Substitutions in a nanobody against the LexA repressor

An asparagine lies midway along a helix of the target, offering a polar amide among tyrosine, phenylalanine and charged neighbours. The target is the transcriptional repressor LexA from Bacillota, and the binder is a nanobody with three binding loops, CDR1, CDR2 and CDR3. All structures here, and all judgements of whether binding rises, falls or holds, are computed rather than measured.

Target sequence: MYSNLYYKQVEILNFIKYSTNENGYSPSIREIAKGVNLNSSSTVFCHLKKLEKLGYIKRKPNQPRSIIVLD

Starting nanobody: QVQLQESGGGLVQAGGSLRLSCTTSGFESHAAITSWFRQAPGEEREFVGAILRFGGKTYYADSVKGRFTISRDNAKNTFYLQMNSLKTEDTAVYYCAAAILVSSRTSDESKYDYWGQGTQVTVSS

This is the structural model for those sequences.
């Protein structure tokens, strides 16, 4: 169950997994925004911080394409 | 609380066609993978096919390739199974299922979080 996630956070996780599988590297924040229909990279960043705090991802601050989805 | 709901089952002659629908809502509408499974009497439930939310890639069991097609209508929160060239061996209860997060194994029924109630498809000779 994923009841601690908002709908957009689910979309972001799934986009990251999809994009990484297709390309062999993680998407940038701007690519995530486009892929989930958000106009703002800062909105995506806020969601990524929440996902990291909840344990769904790891990322390196200020390093593009550093997002790893944790199982 | 809303579940997946199948419709479109029924009786059809061999060689005929039938289209199943699965309506999703709420959290299920954001599922990474939506799929169809089927179960004939006395058999284990088997994978029929799946469609990914992103990219639209589809997967099919070998037994249905070329005859069945999965598609989605995101505006209606509905995905479909178009079944053509039906055989008596396609007789089963058909289930739709949704996996909220993408996984590496679309045919593994344990990866699916939500399931419909099933709809009977009967193919007569």
């Amino acid at each position: 169950m994923y009841s601690n996630l908002y709908y957009k956070q689910v979309e972001i996780l799934n986009f990251i997994k999809y994009s990484t599988n297709e390309n062999g590297y993680s998407p940038s924040i701007r690519e995530i925004a486009k892929g989930v229909n958000l106009n703002s990279s800062s909105t995506v960043f806020c969601h990524l911080k929440k996902l990291e705090k909840l344990g769904y991802i790891k990322r390196k601050p200020n390093q593009p394409r550093s997002i790893i989805v944790l199982d | 609380q809303v579940q997946l709901q199948e419709s479109g089952g029924g009786l059809v002659q061999a060689g005929g066609s039938l289209r199943l629908s699965c309506t999703t809502s709420g959290f299920e509408s954001h599922a990474a993978i939506t799929s169809w499974f089927r179960q004939a009497p006395g058999e284990e439930r088997e994978f029929v096919g799946a469609i990914l939310r992103f990219g639209g890639k589809t997967y099919y069991a070998d037994s249905v390739k070329g005859r069945f097609t999965i598609s989605r209508d995101n505006a209606k929160n509905t995905f479909y199974l178009q079944m053509n060239s039906l055989k008596t061996e396609d007789t089963a209860v058909y289930y739709c299922a949704a996996a909220i997060l993408v996984s590496s194994r679309t045919s593994d029924e344990s990866k699916y979080d939500y399931w419909g109630q099933g709809t009977q498809v009967t193919v007569s000779s």

Numbering is sequential along each chain and follows no antibody scheme. Each mutant is made from and compared with the reference, the best design so far. The first reference is the starting nanobody, which cannot be placed on the target with confidence, so its contacts are unknown.

1. G26M, in CDR1, appears to have no effect on predicted binding. The methionine rests against target Tyr7, a contact that glycine has no side chain to make, but this brings no evident benefit. The reference stays.

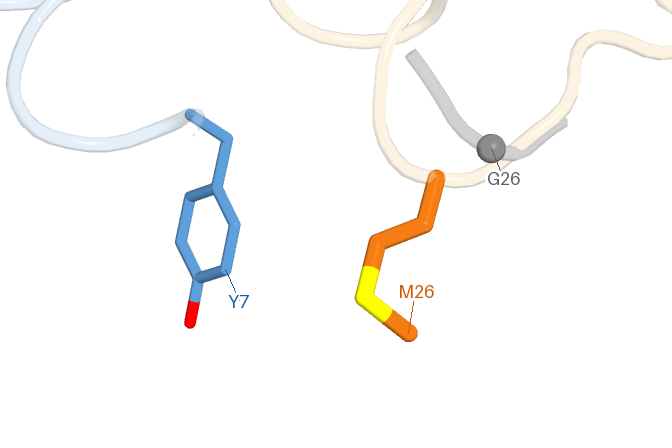
G26M beside target Tyr7, with the old side chain in gray, the new one in orange and target residues in blue. Throughout, dashed lines are the polar contacts of just the one model drawn; the text counts only contacts that most of the models share.

2. In the modelled complex, I100F with V102L in CDR3 is an affinity-neutral change. Phe100 meets target Tyr7 and Leu102 lies against target Lys17 and Tyr18. Both backbones hydrogen-bond to target Asn14, and that of Leu102 also to Lys17. Plausible contacts need not mean a better design, and neither substitution is kept.

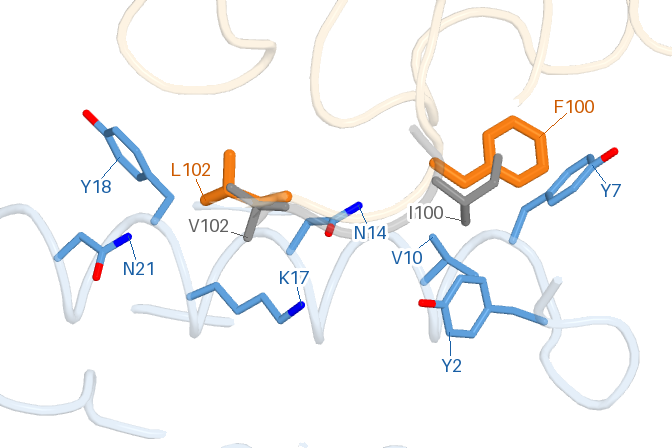
I100F and V102L with target Tyr2, Tyr7, Val10, Asn14, Lys17 and Tyr18.

3. Mutant F27D with L101N, assessed against the target, shows a predicted loss in affinity and is dropped. Hydrophobic side chains in CDR1 and CDR3 become polar, which may make them costlier to bury. There is no reliable pose to confirm this, and the two effects cannot be separated.

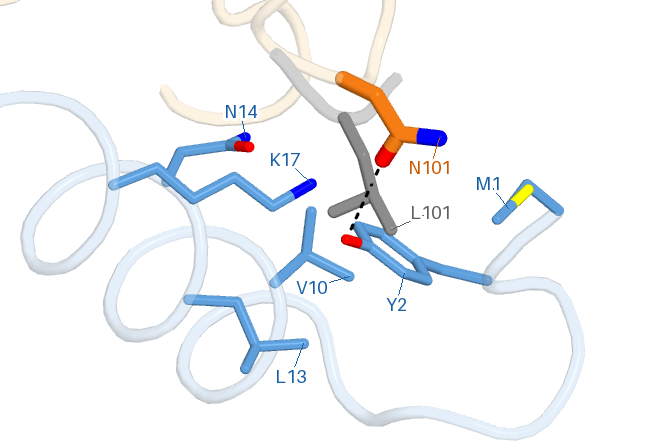
L101N near target Tyr2, Val10, Leu13, Asn14 and Lys17.

4. Note that G55S, in CDR2, is expected to weaken the complex. Glycine permits tight turns and close approaches that a serine might disturb, but the mutant's placement is too uncertain to show either. Gly55 remains.

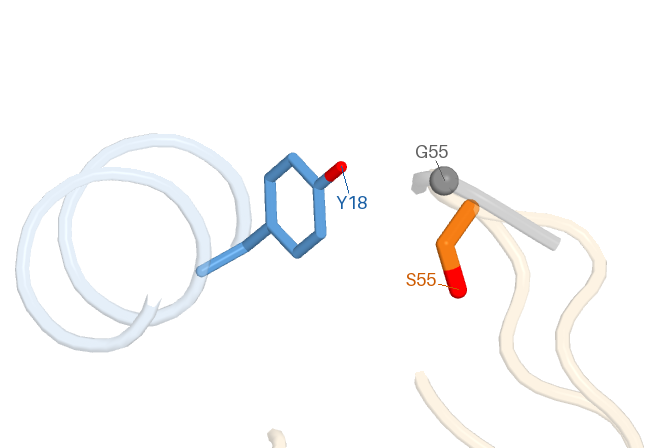
G55S beside target Tyr18.

5. L101H appears to impair binding in the prediction and is discarded. No dependable contacts are available. Still, this is another loss with a more polar residue at binder position 101, which suggests a preference for hydrophobic side chains there.

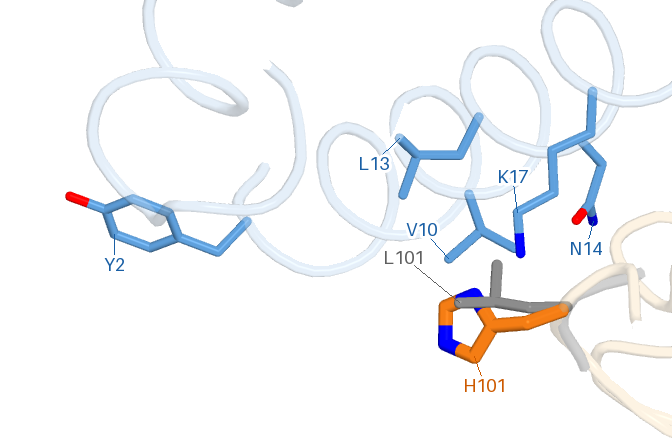
L101H among target Tyr2, Val10, Leu13, Asn14 and Lys17.

6. For the binder in complex with LexA, I100R is computed to reduce affinity. A long, charged side chain may be hard to accommodate where a compact hydrophobic one stood, although no settled pose supports that inference. The reference keeps Ile100.

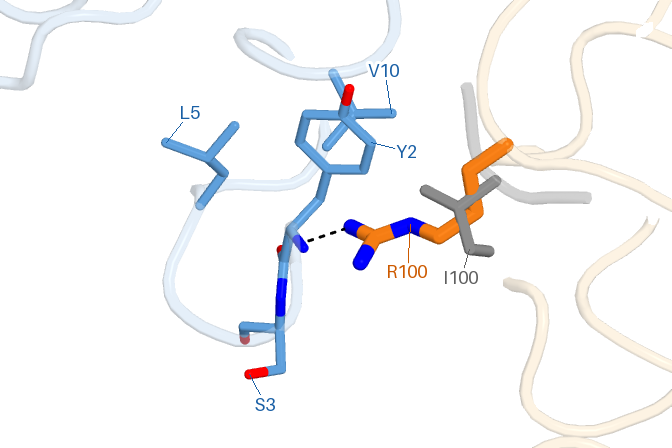
I100R with target Tyr2, Ser3, Leu5 and Val10.

7. Mutant G55A gives no change in predicted affinity and is not adopted. Its binding mode remains unresolved. Since alanine is tolerated, the loss with serine may reflect the hydroxyl more than a strict need for glycine.

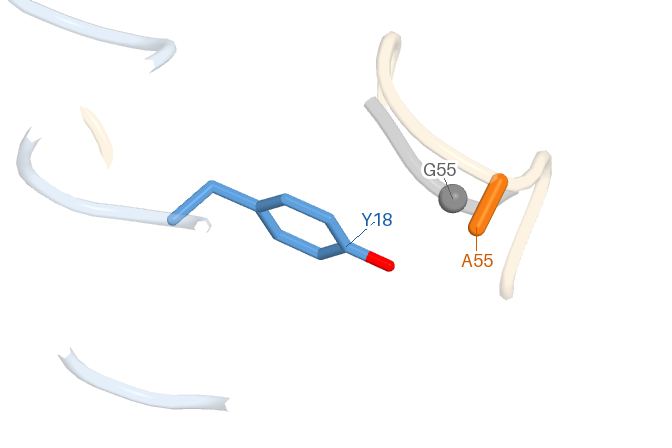
G55A beside target Tyr18.

8. S103I, in CDR3, is expected to leave the strength of the complex unchanged. The isoleucine makes no lasting contact with the target, so its added hydrophobic surface presumably goes unused. Ser103 stays.

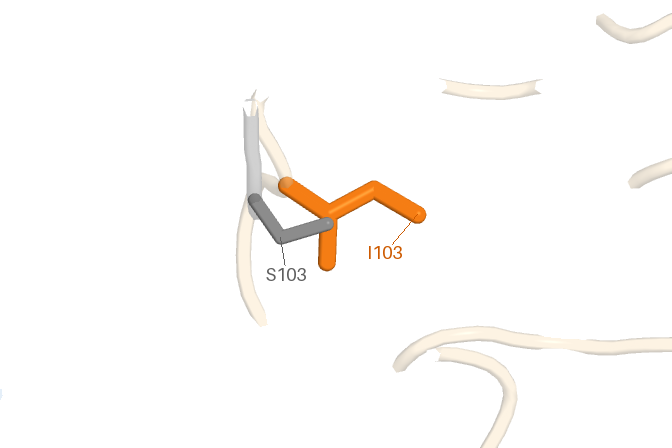
S103I, with no target residue near enough to be drawn.

9. V102P appears to impair modelled binding and is set aside. The mutant cannot be positioned reliably. Proline lacks an amide hydrogen and restricts the backbone, so it might obstruct hydrogen bonding of the kind seen between Leu102 and target Asn14 in mutant 2.

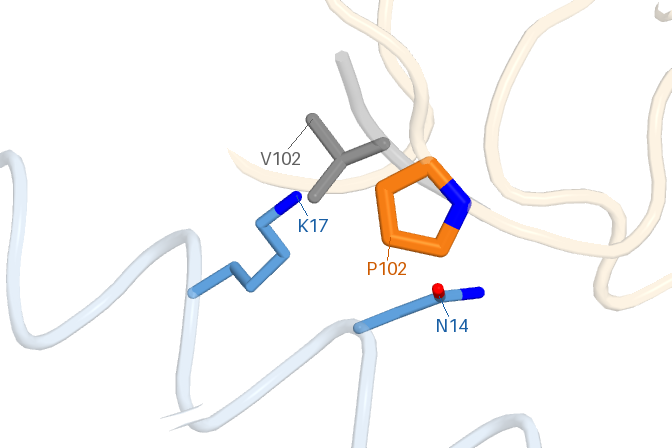
V102P near target Asn14 and Lys17.

10. In complex with the target, V102Y is predicted to be a strongly affinity-enhancing change. The nanobody now has a defined pose. The Tyr102 backbone hydrogen-bonds to target Asn14, while its side chain lies against target Lys17, Tyr18 and Asn21, and the residue also hydrogen-bonds to Asn21. A broad ring probably spans these neighbouring helical turns better than valine or leucine can. This mutant becomes the reference.

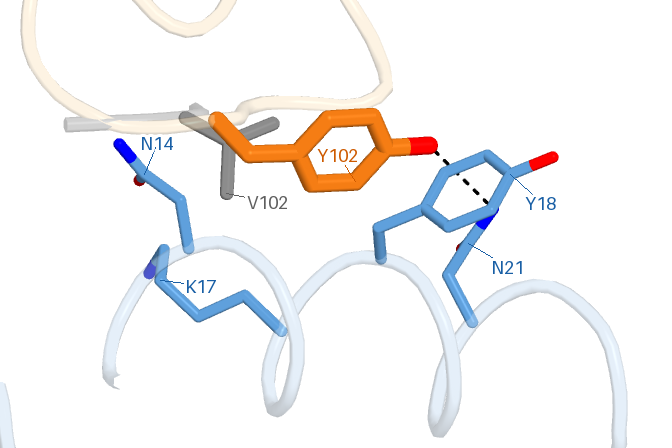
V102Y with target Asn14, Lys17, Tyr18 and Asn21.

11. Mutant Y102F, evaluated against the target, shows no change in computed affinity. Removing the hydroxyl removes the hydrogen bond to target Asn21, while the ring packing and the backbone bond to target Asn14 survive. The ring therefore seems to be what matters, perhaps because water can replace the lost bond. The reference retains Tyr102.

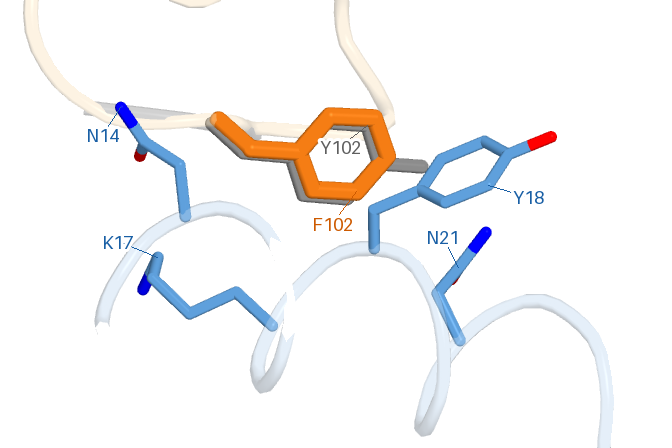
Y102F with target Asn14, Lys17, Tyr18 and Asn21.

12. Note that E28A with Y102F is expected to strengthen the complex. Phe102 makes the same contacts as in mutant 11, where it was neutral alone, so the gain points to E28A in CDR1. Neither Glu28 nor Ala28 touches the target steadily, and the contacts do not explain the result. Both substitutions enter the reference.

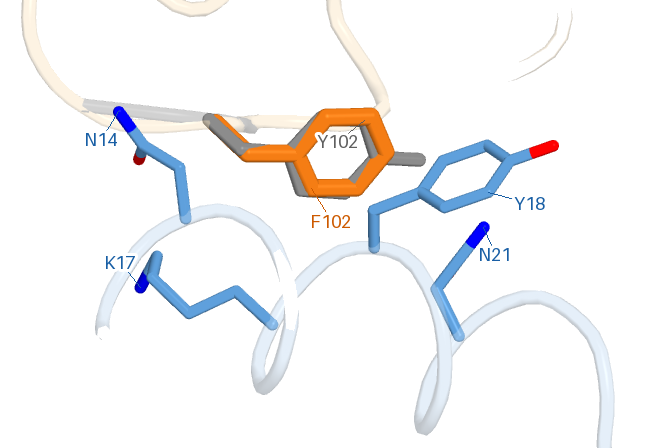
Y102F in the double mutant, beside target Asn14, Lys17, Tyr18 and Asn21.

13. L101F with F102V appears to have no net effect on predicted binding. Leu101 contacts only target Tyr2, whereas Phe101 also reaches target Leu13 and Asn14, and binder Tyr114 gains packing and a hydrogen bond with Tyr2. Meanwhile, Val102 only grazes target Asn14 and Lys17, and binder Leu52 leaves target Tyr18. Gains at one position may offset losses at the next. The reference is unchanged.

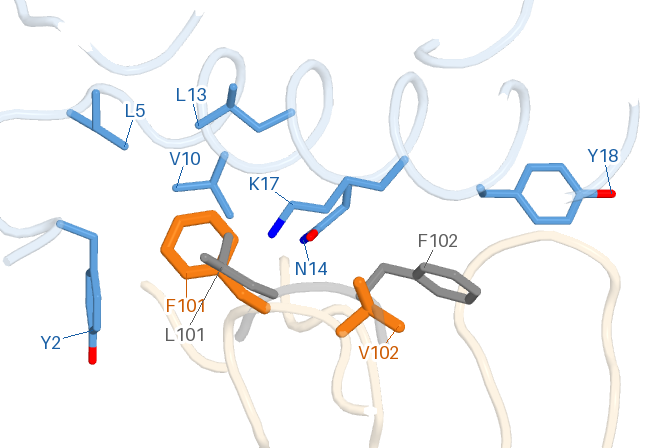
L101F and F102V with target Tyr2, Leu13, Asn14, Lys17 and Tyr18.

14. For the modelled complex, F102E is an affinity-reducing change. Glutamate still lies against target Lys17 and Tyr18, and its backbone bonds to both Asn14 and Lys17. However, it no longer packs against target Asn21, and binder Leu52 loses its contact with Tyr18. No salt bridge to the lysine appears, so this patch seems better served by a ring than by an opposite charge. Phe102 stays.

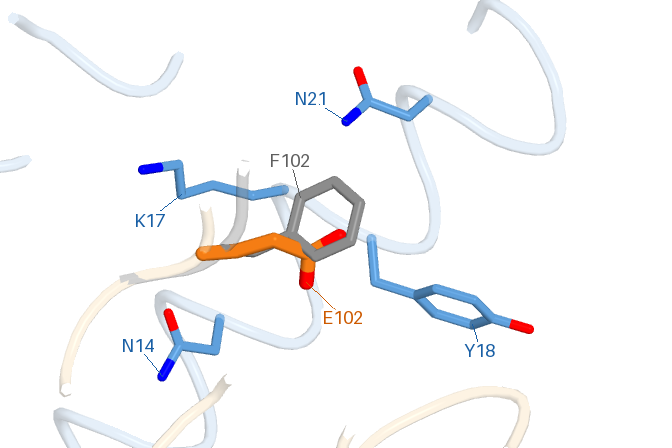
F102E with target Asn14, Lys17, Tyr18 and Asn21.

15. Mutant G26A with F27D shows no change in predicted affinity. Gly26 only brushes target Tyr7, but Phe27 packs against target Tyr2, Ser3, Tyr7 and Val10. Neither replacement holds a contact, and the hydrogen bond from binder His30 to target Glu11 also disappears. The contacts do not explain why this costs so little. The pair is not carried forward.

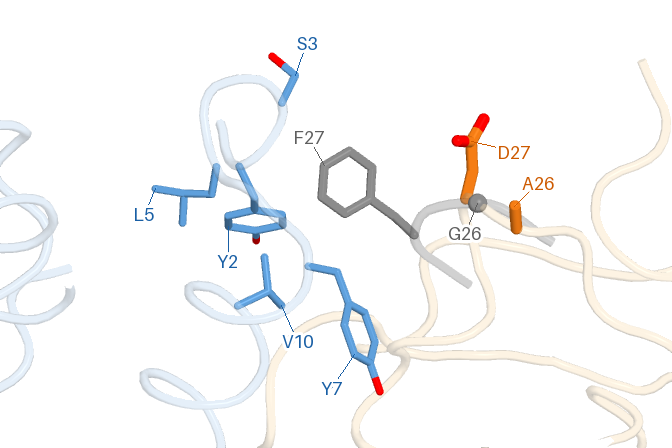
G26A and F27D near target Tyr2, Ser3, Leu5, Tyr7 and Val10.

16. R53H with S104H is expected to leave binding as it is. In CDR2, Arg53 forms a salt bridge with target Glu11, which His53 does not replace. In CDR3, position 104 merely skims target Asn21 with either side chain. The bridge may contribute little, as is common when ion pairs compete with water. Neither substitution is kept.

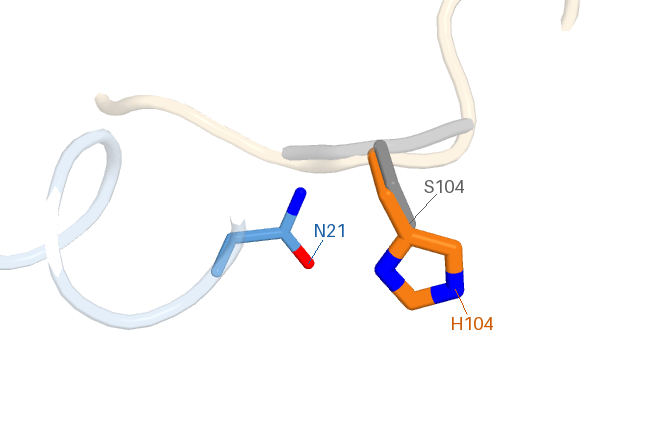
S104H beside target Asn21.

17. I100V appears to improve predicted binding. Valine, like isoleucine, packs against target Tyr2 and makes a backbone hydrogen bond to target Asn14. Being one carbon smaller, it may fit more easily while keeping the same branched shape, though the unchanged contacts offer no explanation themselves. This mutant becomes the reference.

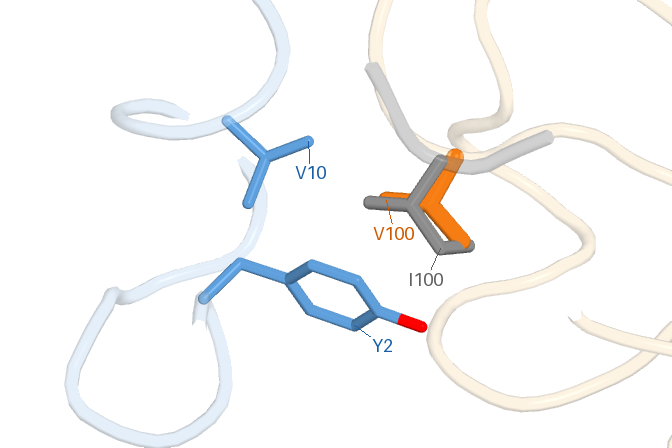
I100V with target Tyr2 and Val10.

18. In the computed complex, F54V with D113Y is a strongly affinity-reducing change. Phe54 in CDR2 covers target Asn14, Phe15, Tyr18 and Val36, of which valine retains only Phe15 and Tyr18. In CDR3, position 113 shifts from target Tyr2 to Met1. Binder Lys57 loses its salt bridge with target Glu22, although binder Leu101 gains contact with target Leu13. An underfilled hydrophobic patch is a plausible cause, but neither substitution is tested alone. Both are rejected.

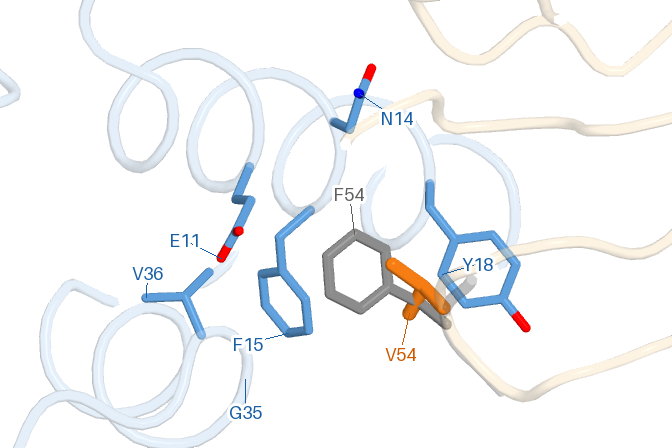
F54V among target Glu11, Asn14, Phe15, Tyr18, Gly35 and Val36.

19. Mutant H30K with V100F, assessed against the target, shows a large loss in predicted affinity. In CDR1, Lys30 keeps the histidine's contact with target Tyr7 but lacks its hydrogen bond to target Glu11. Phe100 keeps the backbone bond to target Asn14 but moves from target Tyr2 to Val10, while binder Phe27 loses target Ser3 and Val10. The two phenylalanines may compete for space. Yet Phe100 is tolerated in the different background of mutant 2, and the loss cannot be assigned to either substitution. The reference stands.

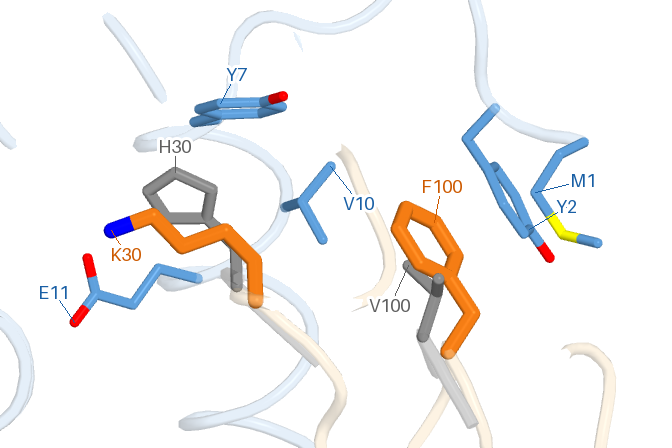
H30K and V100F with target Met1, Tyr2, Tyr7, Val10 and Glu11.

The best design overall is mutant 17, which carries E28A, I100V and V102F relative to the start. It has a confidently modelled interface and is predicted to bind far better than the starting nanobody.

Final sequence: QVQLQESGGGLVQAGGSLRLSCTTSGFASHAAITSWFRQAPGEEREFVGAILRFGGKTYYADSVKGRFTISRDNAKNTFYLQMNSLKTEDTAVYYCAAAVLFSSRTSDESKYDYWGQGTQVTVSS

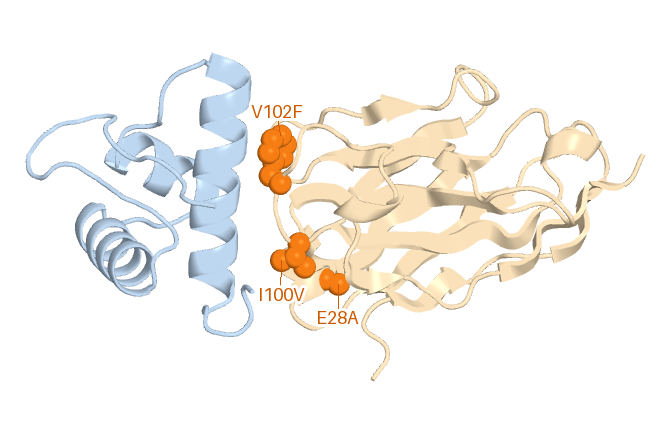
The whole final complex, with the target in pale blue, the binder in pale orange and the side chains that differ from the start as orange spheres.

The predictions favor a binder whose CDR3 backbone, at positions 100 and 102, hydrogen-bonds to target Asn14, with hydrophobic packing on either side. The clearest preference is for an aromatic ring at binder position 102, either tyrosine or phenylalanine, across target Lys17, Tyr18 and Asn21. Toward target Tyr2, they favor a small branched valine at 100 and a hydrophobic residue at 101. Alanine is preferred to glutamate at 28, for reasons the contacts leave open.

Around this core, the predictions favor keeping binder Phe54 against target Phe15, Tyr18 and Val36, binder His30 beside target Tyr7 and Glu11, and binder Asp113 against target Tyr2, although that evidence comes from paired substitutions. Binder Phe27 and Arg53 make convincing contacts yet seem replaceable. The changes to avoid are arginine at 100, polar residues at 101, proline or glutamate at 102, serine at 55 and, above all, the pairs F54V with D113Y and H30K with V100F.